Side-Chain Substitutions in a Minibinder for a HEPN Domain-Containing Protein

A histidine, able both to pack and to hydrogen-bond, lies beside two methionines and a phenylalanine on the helical surface of the target, a HEPN domain-containing protein from Gammaproteobacteria. A 65-residue minibinder lays two helices across this site.

Target sequence: MGRSKEDWMTREALQDMHEWIDENYGEGAIEEGSKEWSEAARAYEEYCDNMQQQHEDDLSREEYEYYLFMNSKEADATFYRDILELKVMLNSISNMTYNQTFLKMVFAHAVTILEVYLEDATKSLILSSNTYLSNTIKNVKPFSDSTFKLSEIALEADGIKKFVINKMSDNLFHNIPKALNTLSGILDRKINVASADVCLITSIRHDVVHRNGKNKDGAQIEITFSFVDNALEKIEKFVSALDQEIADPL

Starting binder sequence: MYNLTVEELKLILSVLKLNKYLTKRVDKGSGDPGSQPYIRQLDEAYDAVEEALEYVKARDKANGQ

Folding the sequences together gives this model.
């Protein structure tokens, strides 16, 4: 392919490229038709591709944040609906070409749904009660052990609850023990939910996603239908038990 | 995948898209870039399912469904 992307551009797009090149390299610094111009045009194409990708990522973030907002009062109902859809999908893919990729995807997504549930349930508790908000500030990092400027809190349009929720770390919910400790702090009591099965499942999900499907010993992890089906069941049992603990009043 | 309904294929596409987004979000926050092979697998699967969806739509229209 010897044709550059600029061969397809409209006159307006070419004007935009020239303005970008002038701004980034200096007005008139590069002659059209030179090697340097071809390199600058390629840099502009990369810039445009990056900006398009950033725009698509921003739209996806807005959709996800809207999903969390719409489901914040019904975290358990949303979890069970999403898990049911995954069970239907799991049955549909059982005989497909690319079976391993789809099994890995369903498995990884089941863990994601669990993490979304933990985040949503945690934030919903804080929103629902001034007592839970006070417990969070008292017991949960970073609020329990850090200093914040009064201006950061006072200028938050939706008040201190929104400030607290915005400051909570996304990384918190990828670690099941940390997520349970956070919930214990919010409730100001020990949560008594068995977590060994889901901790193992989240560890395997890490290897599937971040180690190209290999465990720490370098052995390939094979994901079977029955493994994924069992993981869905164990995640459901964990969420059911946690819902019961959260629903009990102080 | 050609034996699936349009609705089943759309569900798979939706889950692939969301899974890719959430995986990228975790990478961004953790500083661990190790998920690129998985993301490529999701992209390849997405393209394959999207092609199957277009084929099934065309087949259903041709069959008067």
């Amino acid at each position: 392919m010897g044709r550059s992307k600029e061969d397809w551009m409209t006159r307006e797009a070419l004007q935009d490229m020239h303005e970008w090149i002038d701004e980034n390299y200096g007005e008139g610094a590069i002659e059209e038709g030179s090697k340097e111009w071809s390199e600058a045009a390629r840099a502009y194409e990369e810039y445009c591709d990056n900006m398009q990708q950033q725009h698509e990522d921003d739209l996806s973030r807005e959709e996800y944040e809207y999903y969390l907002f719409m489901n914040s009062k019904e975290a358990d109902a949303t979890f069970y609906r999403d898990i049911l859809e995954l069970k239907v999908m799991l049955n549909s893919i059982s005989n497909m070409t690319y079976n391993q990729t789809f099994l890995k995807m369903v498995f990884a997504h089941a863990v994601t749904i669990l993490e979304v549930y933990l985040e949503d349930a945690t934030k919903s508790l804080i929103l629902s009660s001034n007592t839970y908000l006070s417990n969070t500030i008292k017991n949960v990092k970073p609020f329990s052990d850090s200093t914040f400027k009064l201006s950061e809190i006072a200028l938050e349009a939706d008040g201190i609850k929104k400030f607290v929720i915005n400051k909570m770390s996304d990384n918190l919910f990828h670690n099941i023990p940390k997520a349970l400790n956070t919930l214990s702090g919010i409730l100001d009591r020990k949560i008594n939910v068995a977590s060994a099965d889901v901790c193992l499942i989240t560890s395997i999900r890490h290897d599937v996603v971040h180690r190209n499907g290999k465990n720490k010993d370098g052995a390939q992890i094979e994901i079977t239908f029955s493994f994924v089906d069992n993981a869905l069941e164990k995640i459901e049992k964990f969420v059911s038990a946690l819902d019961q603990e959260i629903a009990d009043p102080l | 995948m050609y034996n699936l309904t349009v609705e089943e294929l759309k569900l798979i596409l939706s889950v692939l898209k969301l899974n890719k987004y959430l995986t990228k979000r975790v990478d961004k926050g953790s500083g661990d870039p190790g998920s690129q092979p998985y993301i490529r697998q999701l992209d390849e699967a997405y393209d394959a399912v999207e092609e199957a969806l277009e084929y099934v739509k065309a087949r259903d229209k041709a069959n008067g469904q």

All structures and binding effects described here are predicted by computation, not measured in a laboratory. Each variant makes two substitutions in the working design, the best binder up to that point, and is compared with it. Substituted residues always belong to the binder, and the residues they touch to the target.

Variant 1. Thr23 to Ile in helix 1 accompanies Tyr38 to Thr in helix 2. The original threonine grazes target Val209, and the tyrosine rests against it. The pair is predicted to be strongly affinity-reducing. Thr38 still meets Val209 and Ile23 brushes Thr112, but distant contacts disappear, including the hydrogen bond from binder Glu8 to target Ser92. Losing the large ring may unsettle the binder's seating.

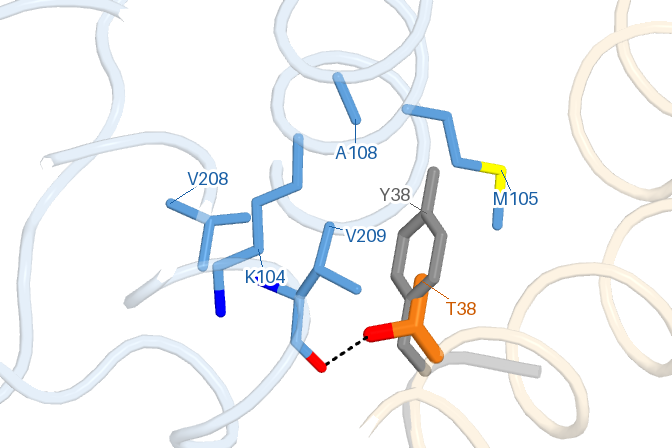
Tyr38 to Thr, with the old side chain gray, the new one orange, and target residues including Met105, Ala108 and Val209 blue. Here and below, any dashes link polar atoms that lie close in one sampled model; the text goes by what most predictions agree on, which may be fewer bonds.

Variant 2. Leu18 to Ile alters a helix 1 contact with target His109, and Asp32 to Ser alters a loop residue skimming His210. Given both, the binder will likely bind about as before, so neither is kept. Each new residue keeps its predecessor's contact, which suggests that either aliphatic shape can cover His109.

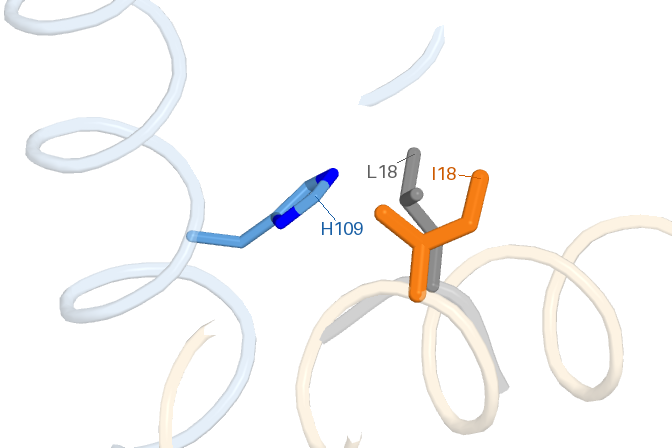
Leu18 to Ile beside target His109.

Variant 3. Leu11 to His and Asn19 to Glu both lie in helix 1. The leucine leans on target Glu85, and the asparagine lightly touches Met105, Ala108, His109 and Thr112. According to the prediction, this variant binds better, and it becomes the working design. His11 contacts Glu85 and Met89, while Glu19 meets Ala108 and hydrogen-bonds to His109 and Thr112. Either polar side chain may suit its partly polar surroundings better.

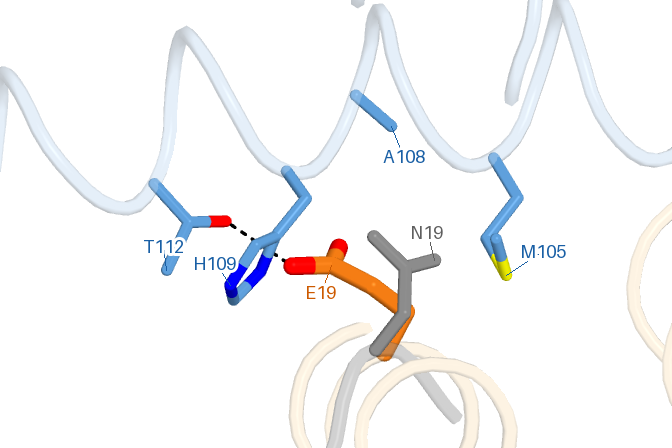
Asn19 to Glu among target Met105, Ala108, His109 and Thr112.

Variant 4. Tyr21 to Ile replaces a helix 1 ring lying across target Ser60, Arg61 and Tyr64, and Ala45 to Gln replaces a helix 2 methyl against Phe102. The modelled result is a large loss for binding. Ile21 retains only Ser60, while Gln45 leaves Phe102 and hydrogen-bonds to the Thr101 backbone. Reduced coverage at 21 and excess bulk at 45 are both plausible causes.

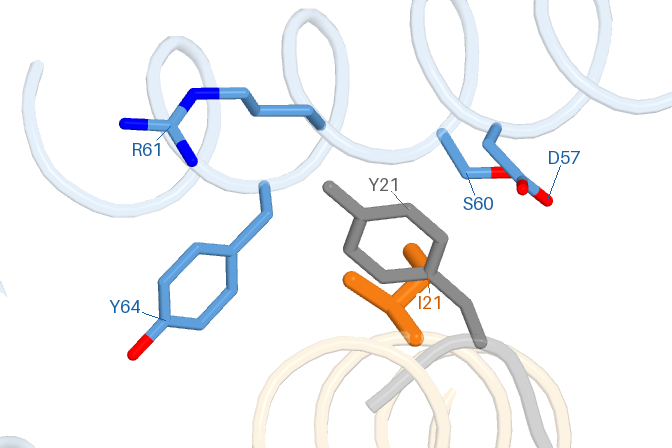
Tyr21 to Ile near target Asp57, Ser60, Arg61 and Tyr64.

Variant 5. Leu22 to Arg changes a helix 1 residue touching target Tyr64 and Thr112, and Glu44 to Asp changes a helix 2 residue with no lasting contact. In the model, the binder is about as sticky as before, and the working design stands. Arg22 hydrogen-bonds to Tyr64, Thr112 and His174 and forms a salt bridge with Glu115. Repulsion from nearby target Arg205 may cancel these gains.

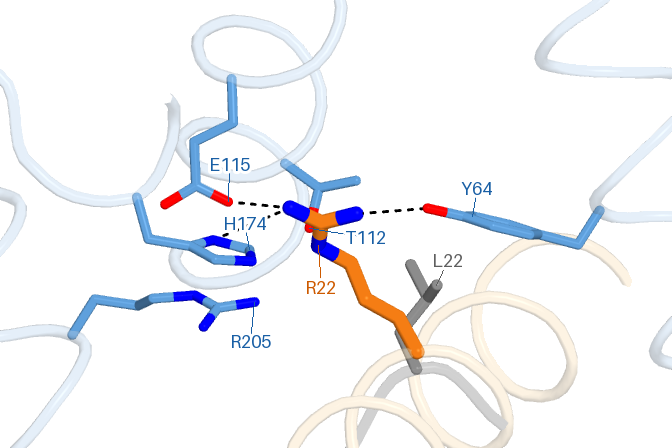
Leu22 to Arg among target Tyr64, Thr112, Glu115, His174 and Arg205.

Variant 6. His11 to Phe is paired with Ala45 to Ile. The histidine lies against target Glu85 and Met89, the alanine against Phe102. The computed effect is strongly affinity-reducing. Phe11 adds Leu86, but Ile45 loses Phe102 and only grazes Thr101, and binder Leu4 and Glu8 release target Ser92. One or both larger side chains may wedge the surfaces apart.

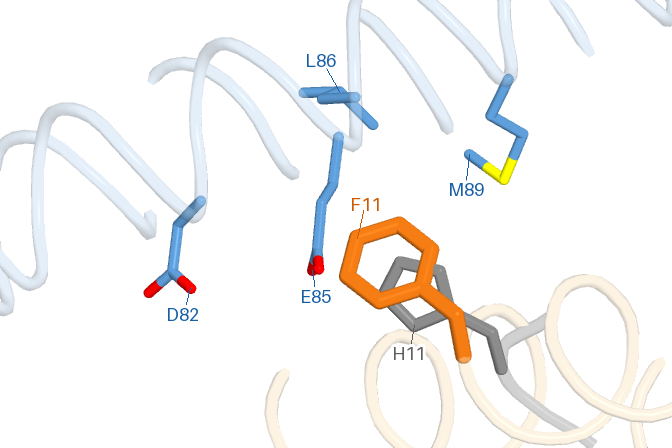
His11 to Phe beside target Asp82, Glu85, Leu86 and Met89.

Variant 7. Leu16 to Val shortens a helix 1 residue resting on target Met105, and Gln41 to Ser shortens a helix 2 residue hydrogen-bonded to Asn212. With these substitutions, the binder is expected to bind worse. Val16 still reaches Met105, whereas Ser41 merely brushes Thr101. Serine is probably too short to reach Asn212, though the smaller valine may also contribute.

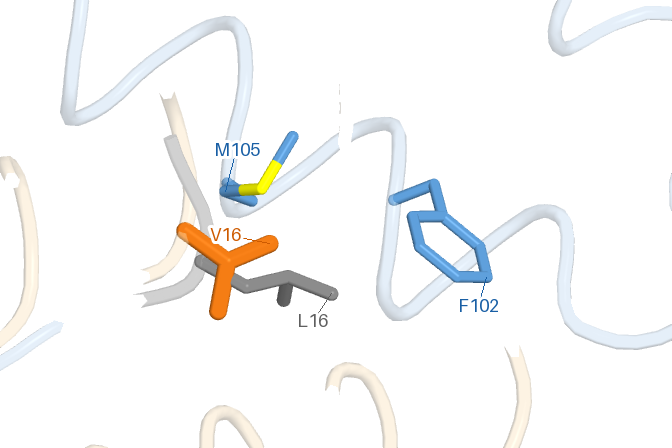
Leu16 to Val near target Phe102 and Met105.

Variant 8. Val6 to Glu changes a helix 1 position with no steady partner, and Gln41 to Met replaces the amide bonded to target Asn212. The prediction has this variant binding worse than the working design. Glu6 stays clear of the target, and Met41 settles against Thr101. Methionine has the length but lacks the amide, so the missing hydrogen bond is again a likely cause.

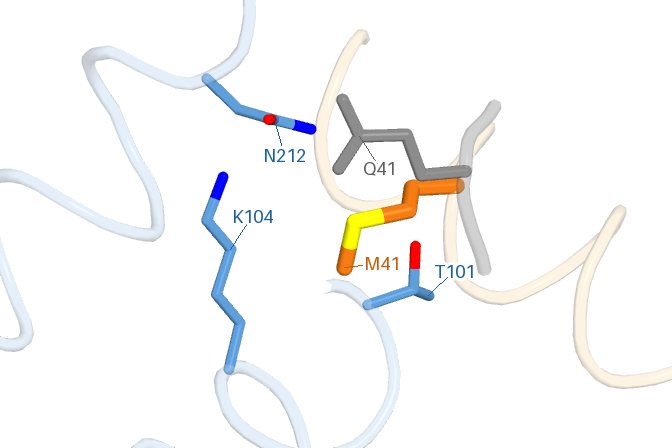
Gln41 to Met near target Thr101, Lys104 and Asn212.

Variant 9. Tyr21 to Glu and Asp27 to Phe alter helix 1, where the tyrosine covers target Ser60, Arg61 and Tyr64 and the aspartate skims His210. The calculation points to a large loss for binding. Phe27 lies against His206, Val209 and His210, but Glu21 holds no stable contact. As in variant 4, removing the tyrosine may cost a broad packing surface.

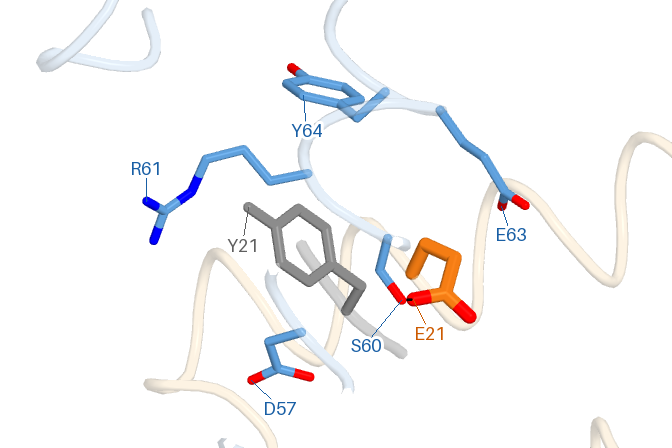
Tyr21 to Glu near target Ser60, Arg61, Glu63 and Tyr64.

Variant 10. Tyr2 to Ser changes a loop residue without a regular contact, and His11 to Asn replaces the ring against target Glu85 and Met89. In the model, the pair renders the binder less sticky. Ser2 remains free, and Asn11 scarcely reaches Met89. Polarity alone seems insufficient at position 11, where the side chain probably must also fill space.

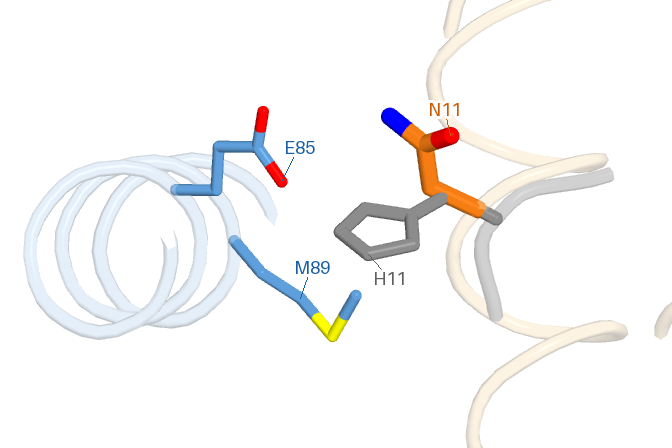
His11 to Asn beside target Glu85 and Met89.

Variant 11. Val15 to Leu enlarges a helix 1 residue nestled among target Met89, Met105 and His109, and Val49 to Tyr enlarges a helix 2 residue on Phe102. The predicted effect is strongly affinity-reducing. The binder shifts, Leu15 loses Met105, and Tyr49 only skims Met96, Asn99 and Phe102. This hydrophobic patch seems to lack room for at least one of the enlargements.

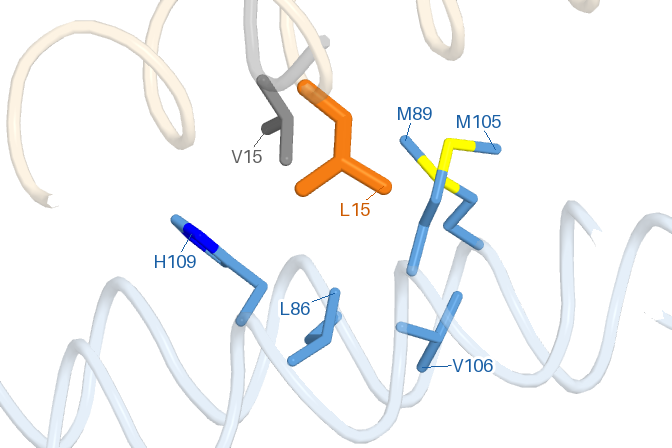
Val15 to Leu among target Leu86, Met89, Met105, Val106 and His109.

Variant 12. Lys24 to Asn replaces a helix 1 residue salt-bridged to target Asp57, and Leu42 to Val trims a helix 2 contact with Met105. So altered, the binder is expected to bind much as before, and the working design is retained. The binder repositions, with Val42 still on Met105 and Asn24 unpartnered. The salt bridge may be worth little, or new contacts, such as binder Leu22 with target Val116, may compensate.

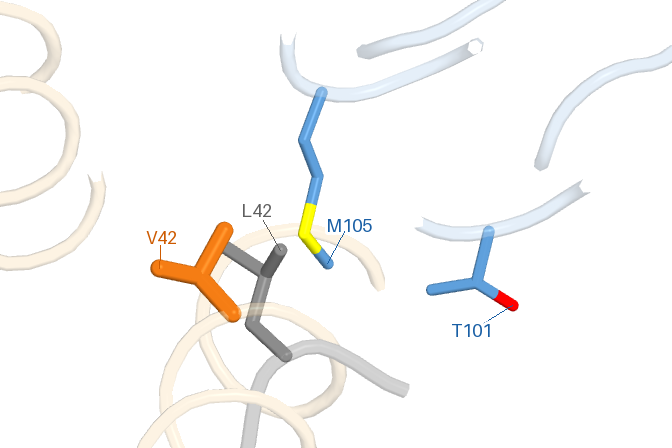
Leu42 to Val near target Thr101 and Met105.

Variant 13. Lys17 to Ala in helix 1 accompanies Ser35 to Val in helix 2. The lysine forms a salt bridge with target Glu63, and the serine touches Val209. By the prediction, this variant binds better, and both substitutions are carried forward. Ala17 has no steady partner, Val35 meets His210, and the binder moves so that its Asn3 and His11 hydrogen-bond to the backbones of target Asn95 and Glu85, respectively. The benefit may come from this reseating.

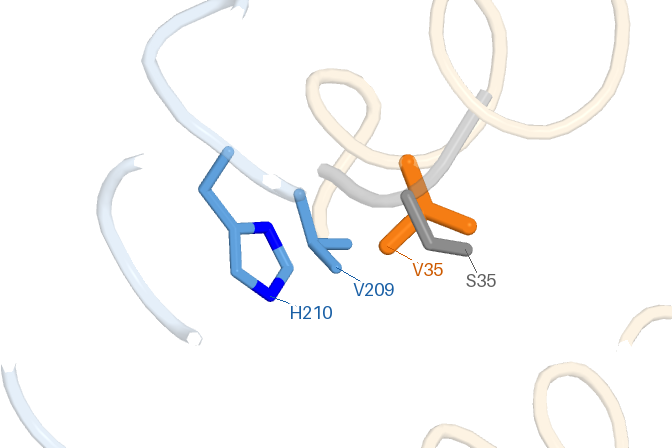
Ser35 to Val near target Val209 and His210, with the old binder laid onto the new pose.

Variant 14. Leu4 to Pro changes a loop residue on target Met96, and Leu22 to Tyr changes one now against Thr112 and Val116. The computed outcome is a loss for binding. Tyr22 hydrogen-bonds to Glu115 and His174, but Pro4 makes no lasting contact, the binder shifts, and its Met1 leaves target Met96 and Phe102. Proline may reshape the amino-terminal loop at a cost that the tyrosine cannot repay.

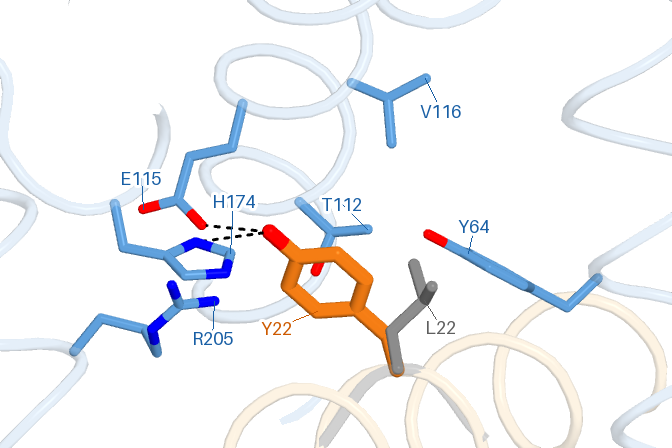
Leu22 to Tyr near target Tyr64, Thr112, Glu115, Val116 and His174, with the old binder laid onto the new pose.

Variant 15. Glu19 to Asn restores the starting residue in place of one hydrogen-bonded to target His109 and Thr112, and Pro37 to Leu changes a helix 2 residue currently without a partner. In the model, the binder becomes stickier, and both substitutions are kept. Asn19 touches His109 and hydrogen-bonds to the Met105 backbone, Leu37 rests on Asn212, and binder Lys28 pairs with target Glu119. Added packing may help, although neither substitution is tested alone.

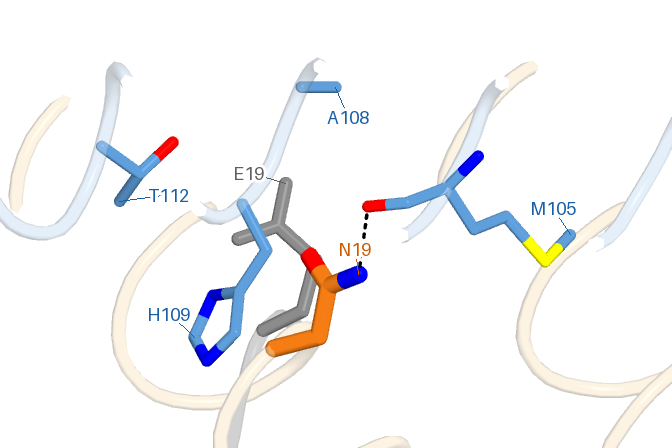
Glu19 to Asn among target Met105, Ala108, His109 and Thr112.

Variant 15 is the best design overall, with a confidently modelled interface and far better predicted binding than the start. Its net substitutions are Leu11 to His, Lys17 to Ala, Ser35 to Val and Pro37 to Leu.

Final binder sequence: MYNLTVEELKHILSVLALNKYLTKRVDKGSGDPGVQLYIRQLDEAYDAVEEALEYVKARDKANGQ

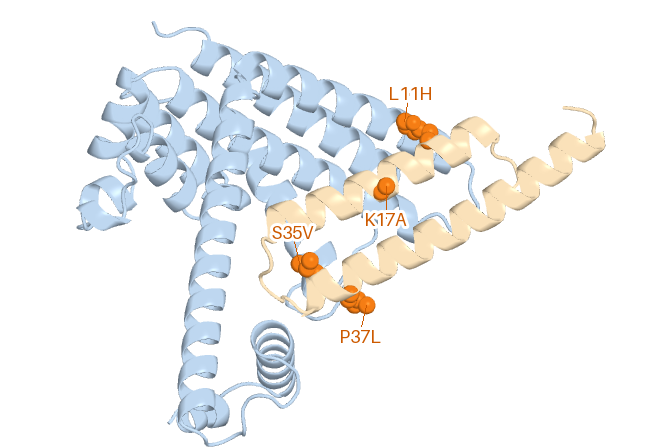
The whole final complex, with the target pale blue, the binder pale orange, and side chains that differ from the start as orange spheres.

The predictions favor a binder that covers target Met89, Phe102, Met105 and His109 with compact nonpolar side chains, here Ile12, Val15, Leu18, Leu42, Ala45 and Val49, while binder Met1 and Leu4 cover target Met96. They also favor histidine at binder position 11 against target Glu85, a hydrogen-bonding residue at 19 near target His109, and glutamine at 41 reaching target Asn212. Binder Leu37 and Tyr38 supply packing around target Asn212 and Val209, and the positive charges of binder Arg25 and Lys28 meet target Glu119.

Because the substitutions come in pairs, the cautions for single positions are inferences. The predictions disfavor added bulk at binder positions 15, 45 and 49, phenylalanine or asparagine at 11, proline at 4, and loss of Tyr38 or the Gln41 amide. They also disfavor replacing Tyr21, although it is not among the main contacts in the final pose. New contacts at the edge of the site appear to be worth little if the established packing is given up.